Mutating a nanobody against YggX

The nanobody covers a largely hydrophobic surface, formed by a proline-rich loop and neighboring helices, on the Fe(II) trafficking protein YggX from Myxococcota.

Target sequence: MNQARVVQCIKLGEELPGIPFQPLPTEFGKLLFEKVSMQAWQMWLRESPRLINTYRVDLQTAEGRAFLENQMKIFFGFEQGDMADTAWRPPEEG

Starting nanobody: QVQLVESGGGLVQPGRSLRLSCAASGYPVSWAYVAWYRQAPGKQRELVASIDYLGITEYADSVKGRFTISRDNGKNTVYLQMNSLKPEDTAVYYCNVGVPNYWGQGTQVTVSS

Predicted complex (target, then binder):
């Protein structure tokens, strides 16, 4: 398996080494494989436990999985929107 | 380089169990969609069981209740526990990590009297 494959990373805006495997079997998983770099994927893997813990996401439910997938799409820029509060930019002035 | 090694196949009598292993190096299996496929002679390759990066599992109807996919992140290995084996389970079993057209040599499972 050739690890030298590069993608135009949607999150980081440059050509970078891609993920060597699809993380999901779906068409969205293929999109991640094609558009997201290894580096950006690692950023998501750091972020997703924060979301799961903060919102007590139950991955065994369709609702929990849909929430996390929606946040992933926003995180990488496939969809517009605001990340859940723990990941979004801090309020102005404190 | 990412490498995958399938093992654990063999010849067994009906009703017995086997555990297949898919050992990976170069990339954590917990970051990937990992699936077991099988192909019997003269048939198309079929999905048997899968686990995605979130740990969500799926099974083919023909094996549900008998086969269990699991992973050990410390050993970077995905397992397929195959219980109550039937002659119809005879096939070459392949581990795939969601890279199209990447297939190893697989591991042969033969279930016969």
């Amino acid at each position: 398996m050739n690890q030298a494959r590069v993608v135009q990373c949607i999150k980081l805006g440059e050509e970078l080494p891609g993920i060597p495997f699809q993380p999901l079997p779906t068409e969205f998983g293929k999109l991640l494989f094609e558009k997201v770099s290894m580096q950006a994927w690692q950023m998501w893997l750091r972020e997703s436990p924060r979301l799961i813990n903060t919102y007590r996401v139950d991955l065994q439910t369709a609702e929990g999985r849909a929430f996390l997938e929606n946040q992933m799409k926003i995180f990488f820029g496939f969809e517009q929107g605001d990340m859940a509060d723990t990941a979004w930019r801090p309020p102005e002035e404190g | 380089q990412v490498q995958l090694v399938e093992s654990g196949g063999g010849l067994v009598q009906p009703g017995r169990s086997l555990r297949l292993s898919c050992a990976a190096s170069g990339y954590p299996v917990s970051w990937a969609y990992v699936a077991w496929y099988r192909q019997a002679p003269g048939k198309q390759r079929e999905l048997v069981a899968s686990i995605d990066y979130l740990g969500i599992t799926e099974y083919a109807d023909s094996v549900k209740g008998r086969f269990t996919i699991s992973r050990d992140n410390g050993k970077n290995t995905v397992y397929l526990q195959m219980n109550s084996l039937k002659p119809e389970d005879t096939a070459v079993y392949y581990c795939n990590v969601g890279v199209p057209n990447y297939w190893g040599q697989g591991t042969q499972v033969t279930v016969s009297s």

All structures and outcomes here are computed predictions, untested by experiment. Numbering is sequential along each chain, not by an antibody scheme. Each design is made from, and compared with, the best so far, called the reference.

Problem: What happens when Y33R in CDR1 is paired with Y53F in CDR2?

Solution: The design is predicted to bind worse, and has no reliable placement. In the reference, binder Tyr33 lies against target Pro23, Leu24 and Pro25, while binder Tyr53 hydrogen-bonds to target Trp44. Either the added charge or the missing hydroxyl could be responsible.

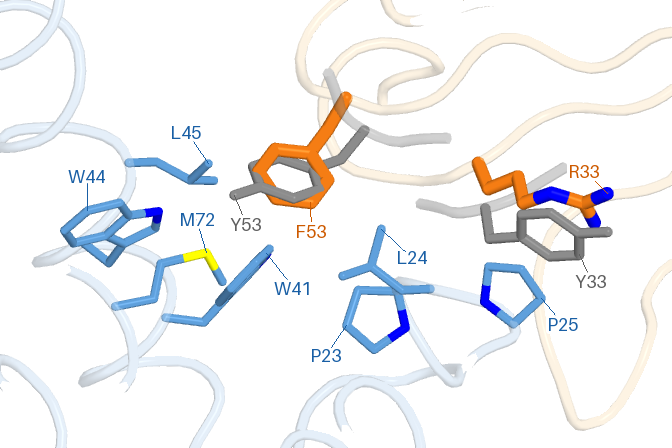
Y33R and Y53F, with old side chains gray, new ones orange and target residues, including Leu24 and Trp44, blue. These views use one predicted model apiece and draw its polar contacts as dashes; a bond that most other predictions lack is treated as absent in the text.

Problem: How does Y33V fare?

Solution: It is strongly favored by the calculation and becomes the reference. Valine loses target Pro23 but keeps Leu24, Pro25 and the backbone hydrogen bond to Gln22. Binder Trp31 gains target Pro20 and Trp41, among other shifts, so a compact hydrophobic residue may let CDR1 settle better.

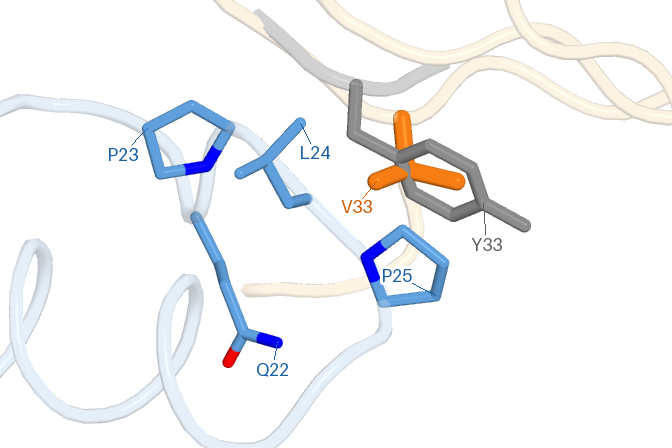
Y33V beside target Gln22, Pro23, Leu24 and Pro25.

Problem: What does W31Y do in CDR1?

Solution: It is predicted to destabilize the complex greatly. Tryptophan spans target Pro20, Met38, Trp41 and Leu45, whereas tyrosine reaches only Leu45. The larger ring system seems necessary to cover this nonpolar patch.

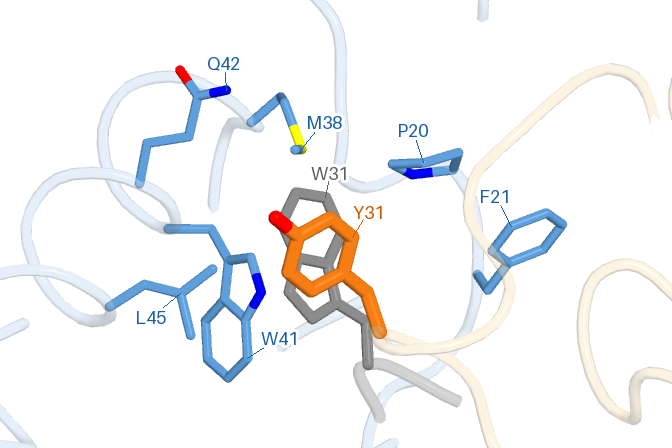
W31Y with target Pro20, Met38, Trp41 and Leu45.

Problem: How do D52N and I56T together affect the design?

Solution: Predicted binding is much worse. In the reference CDR2, Asp52 touches target Leu24 and Pro25, and binder Ile56 meets target Arg65. The variant cannot be placed reliably, and neither mutation can be singled out.

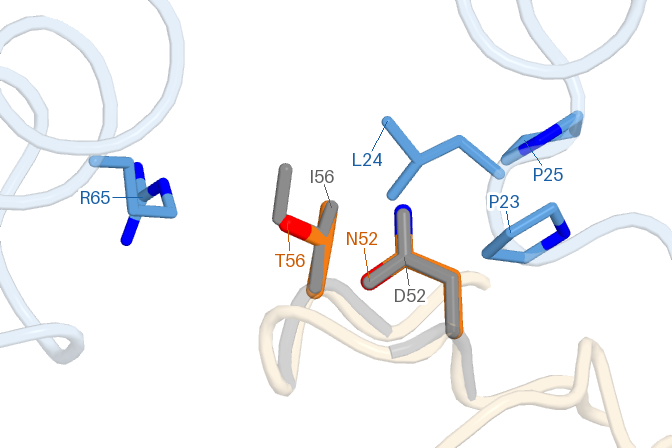
D52N and I56T overlaid on the reference pose, near target Leu24, Pro25 and Arg65.

Problem: What follows from V97R in CDR3?

Solution: The calculation strongly disfavors it and finds no convincing binding mode. Binder Val97 rests on target Phe21, where a long, charged side chain is probably hard to accommodate.

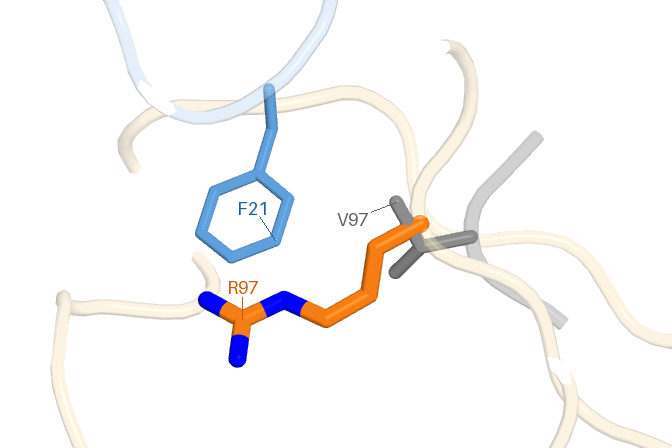
V97R next to target Phe21.

Problem: What about V99K, also in CDR3?

Solution: It is predicted to bind worse. Like valine, lysine touches target Gln22 and Phe33 and makes a backbone hydrogen bond to Gln22, so the contacts do not explain the decline.

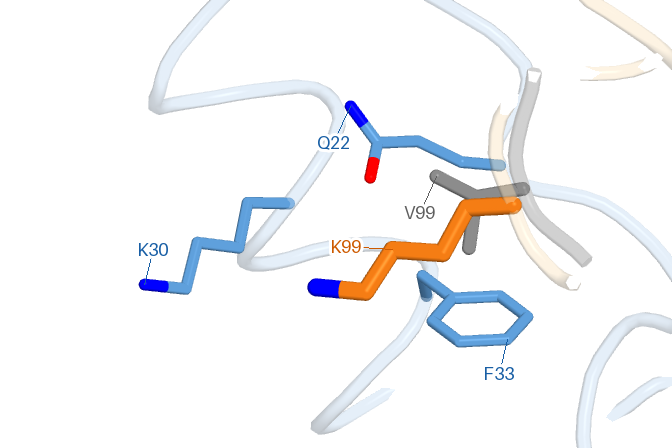
V99K with target Gln22, Lys30 and Phe33.

Problem: How does Y53N with V97L compare?

Solution: The pair is strongly disfavored, leaving the modelled pose uncertain. Binder Tyr53 fills a pocket of target Pro23, Leu24, Trp41, Leu45 and Met72. Small, polar asparagine would probably fill it poorly, although leucine might also crowd target Phe21.

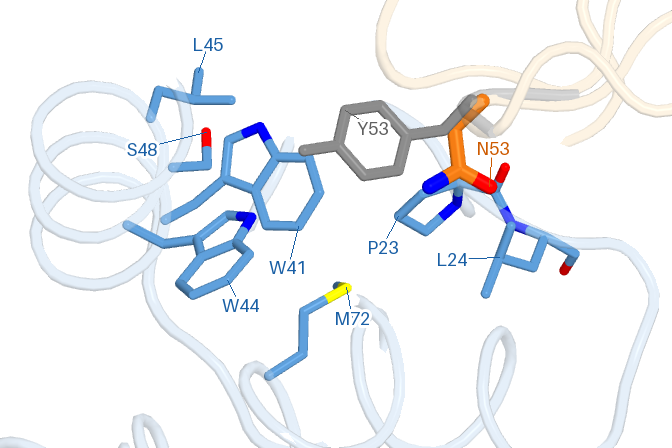
Y53N overlaid on the reference pose, among target Trp41, Trp44 and Met72.

Problem: What results from Y27L in CDR1 plus Y53H?

Solution: A large destabilization is predicted, with no dependable structure. Binder Tyr27 covers target Pro20, Phe21 and Met38 in the reference. Leucine may cover less, and histidine is smaller and more polar than the pocket's tyrosine, but their effects are not separated here.

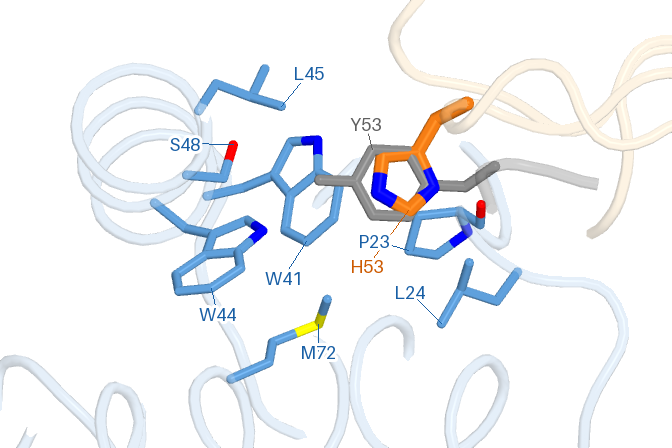
Y53H with target Trp41, Trp44 and Leu45.

Problem: How does the calculation treat Y53V with P100I?

Solution: It strongly disfavors them, and the new contacts are uncertain. Valine lacks tyrosine's reach and hydroxyl, while binder Pro100, which lies against target Phe21 and Phe33, may help shape CDR3. Either loss could matter.

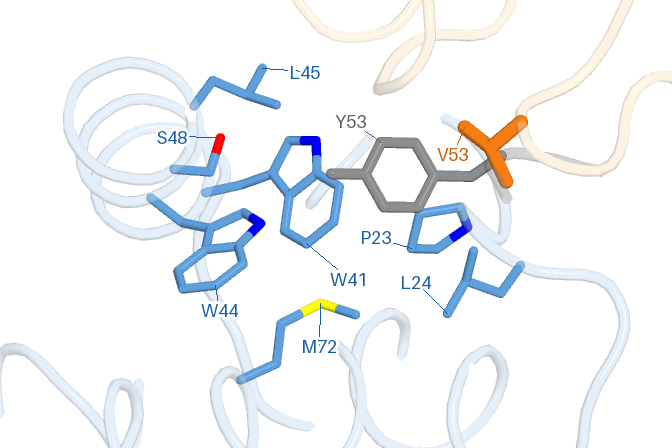
Y53V with target Leu24, Trp44 and Met72.

Problem: What does Y27L do alone?

Solution: It is predicted to bind worse. Leucine keeps target Pro20 and Phe21 but misses Met38, though that need not be the cause. The milder decline suggests that Y53H added to the earlier pair's penalty.

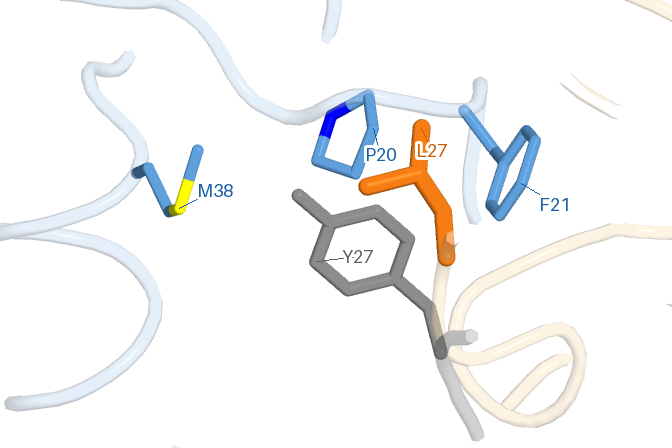
Y27L beside target Pro20, Phe21 and Met38.

Problem: What happens with Y27M and I56E?

Solution: They are predicted to destabilize the complex severely. Flexible methionine replaces a ring beside target Phe21, and glutamate might be expected to pair with target Arg65. However, no trustworthy pose emerges to support a salt bridge or explain the result.

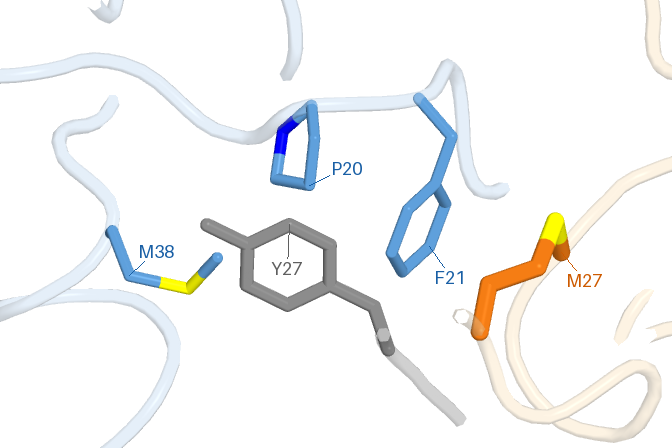
Y27M beside target Pro20, Phe21 and Met38.

Problem: How does D52Q fare in CDR2?

Solution: It is heavily disfavored by the calculation, which yields no clear pose. Aspartate sits against target Leu24 and Pro25. Both designs with a neutral amide here fare badly, hinting that the carboxylate matters, though only this one isolates the position.

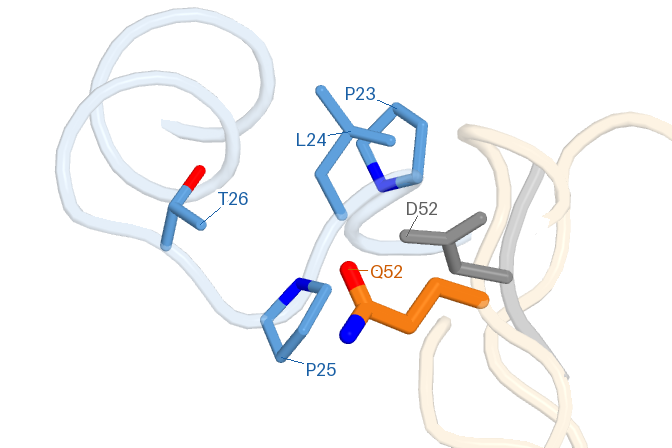
D52Q overlaid on the reference pose, near target Leu24 and Pro25.

Problem: What does L54F do in CDR2?

Solution: It is predicted to stabilize the complex and joins Y33V in the reference. Leucine touches only target Leu24, while phenylalanine also reaches Leu59, Leu68, Glu69 and Met72. The broad ring appears to cover mostly nonpolar surface that leucine leaves open.

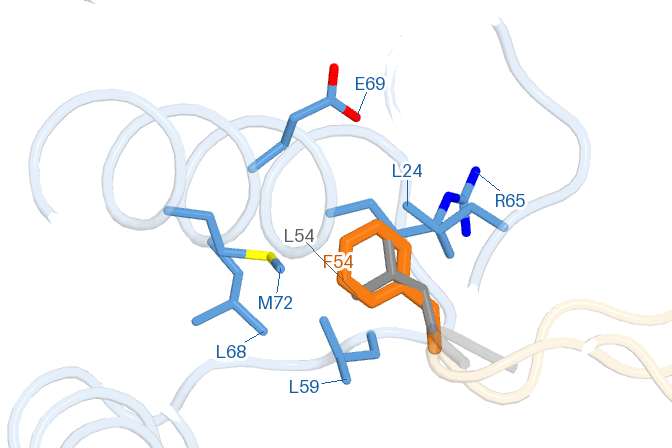
L54F with target Leu24, Leu59, Leu68, Glu69 and Met72.

Problem: How does Y27R compare with this reference?

Solution: It is disfavored by the calculation. Arginine retains target Pro20 and Phe21 and loses Met38, while binder Val29 and Trp31 gain target Phe21. These mixed changes offer no clear explanation.

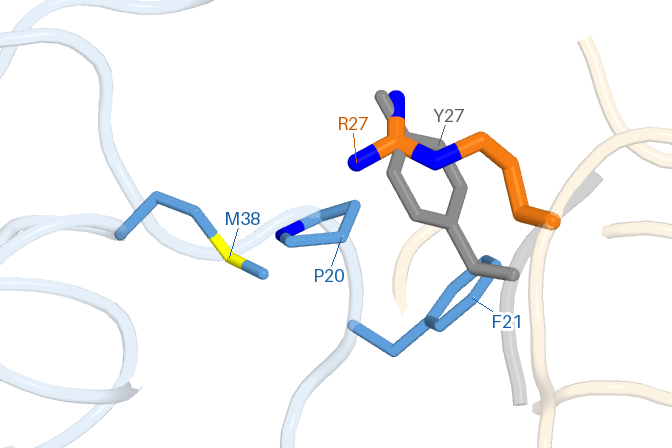
Y27R beside target Pro20, Phe21 and Met38.

Problem: What results from Y27Q with I56A?

Solution: The design is predicted to bind better, and both mutations enter the reference. Glutamine keeps target Pro20 and Phe21, and alanine still touches target Arg65. Target Met38 is lost again, so that contact alone does not decide outcomes at position 27. The contacts do not explain the gain, and neither mutation can take sole credit.

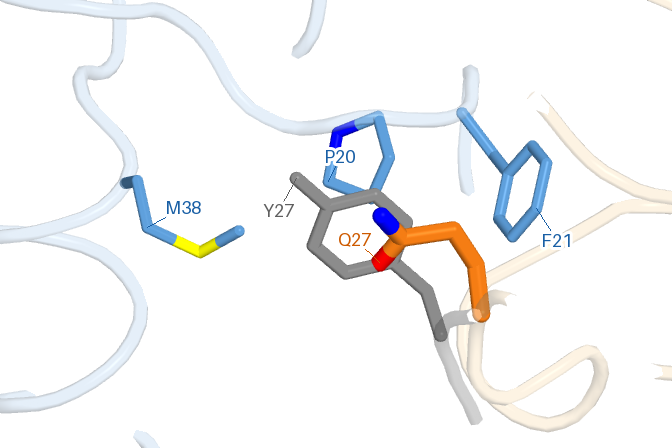
Y27Q beside target Pro20, Phe21 and Met38.

Problem: What is the effect of Y53L?

Solution: Predicted binding is far worse. Leucine preserves the backbone hydrogen bond to target Pro23 and much of the packing, but loses target Leu45 and the hydrogen bond to Trp44. The pocket seems to prefer a hydroxyl-tipped ring over hydrophobic bulk alone.

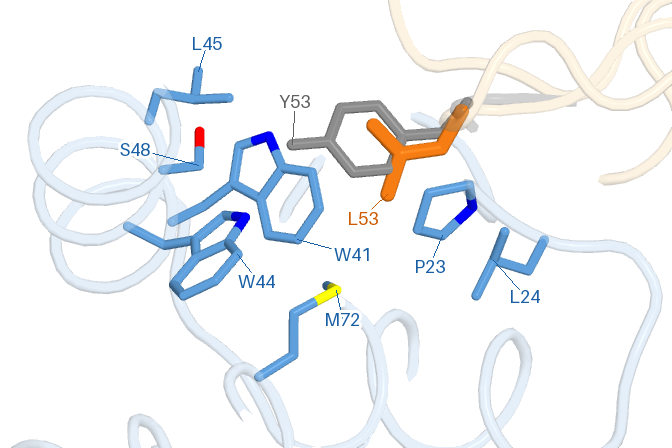
Y53L with target Pro23, Trp44 and Leu45.

Problem: How do V33P and Y53N fare together?

Solution: The calculation strongly disfavors them and cannot place the binder with confidence. Binder Val33 forms a backbone hydrogen bond with target Gln22, and proline, rigid and lacking an amide hydrogen, could disturb that pairing. Asparagine also removes the pocket-filling ring, so the cause may be shared.

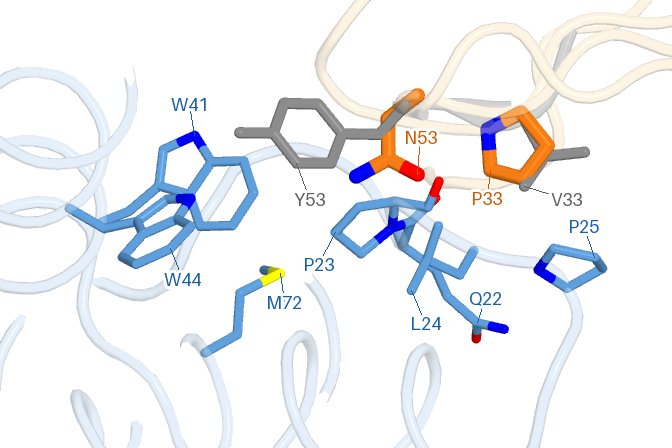
V33P and Y53N overlaid on the reference pose, near target Gln22, Pro23 and Trp44.

Problem: What does V33K do?

Solution: It is predicted to destabilize the complex greatly. Lysine retains target Pro25 but loses Leu24 and the backbone hydrogen bond to Gln22. A long, charged side chain probably fits poorly where the backbones approach so closely.

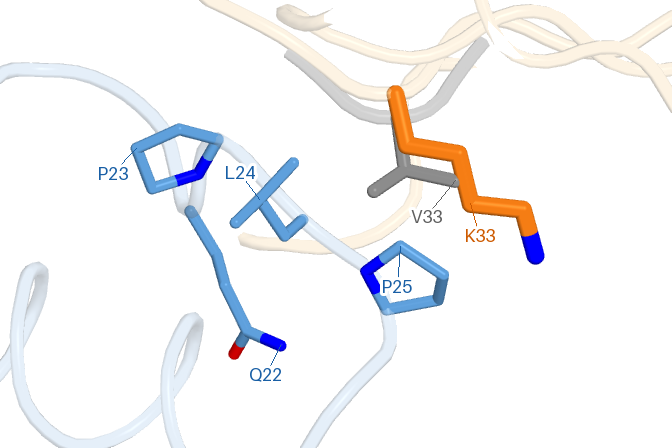
V33K beside target Gln22, Leu24 and Pro25.

The best design overall carries Y27Q, Y33V, L54F and I56A. It is predicted to bind far better than the start, with a confidently modelled interface.

Final nanobody: QVQLVESGGGLVQPGRSLRLSCAASGQPVSWAVVAWYRQAPGKQRELVASIDYFGATEYADSVKGRFTISRDNGKNTVYLQMNSLKPEDTAVYYCNVGVPNYWGQGTQVTVSS

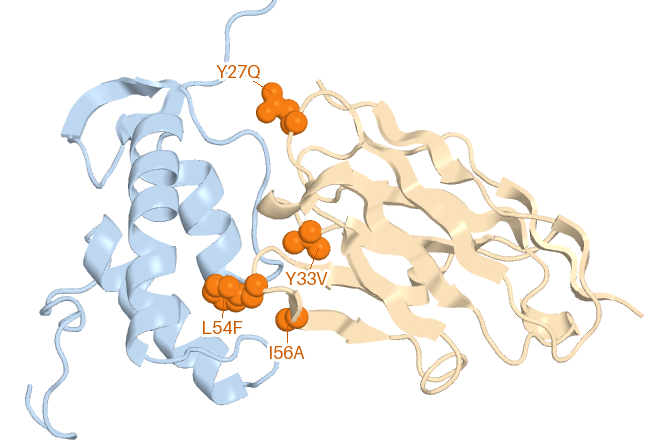
The final complex, with the target pale blue, the binder pale orange and mutated side chains as orange spheres.

Against this target, the predictions favor backbone hydrogen bonds from binder positions 33, 53 and 99 to target Gln22 and Pro23, together with aromatic side chains against the helices. On the binder, that means tryptophan at 31, tyrosine at 53 to reach target Trp44, and phenylalanine at 54. Compact valine is preferred at 33, 97 and 99, and aspartate at 52. Binder Gln27 and Ala56 are supported only as a pair, and Pro100 is retained without being tested alone.

The predictions argue against shrinking the rings at 31 or 53, replacing the aspartate at 52 with an amide, and putting long, positively charged side chains at 27, 33, 97 or 99.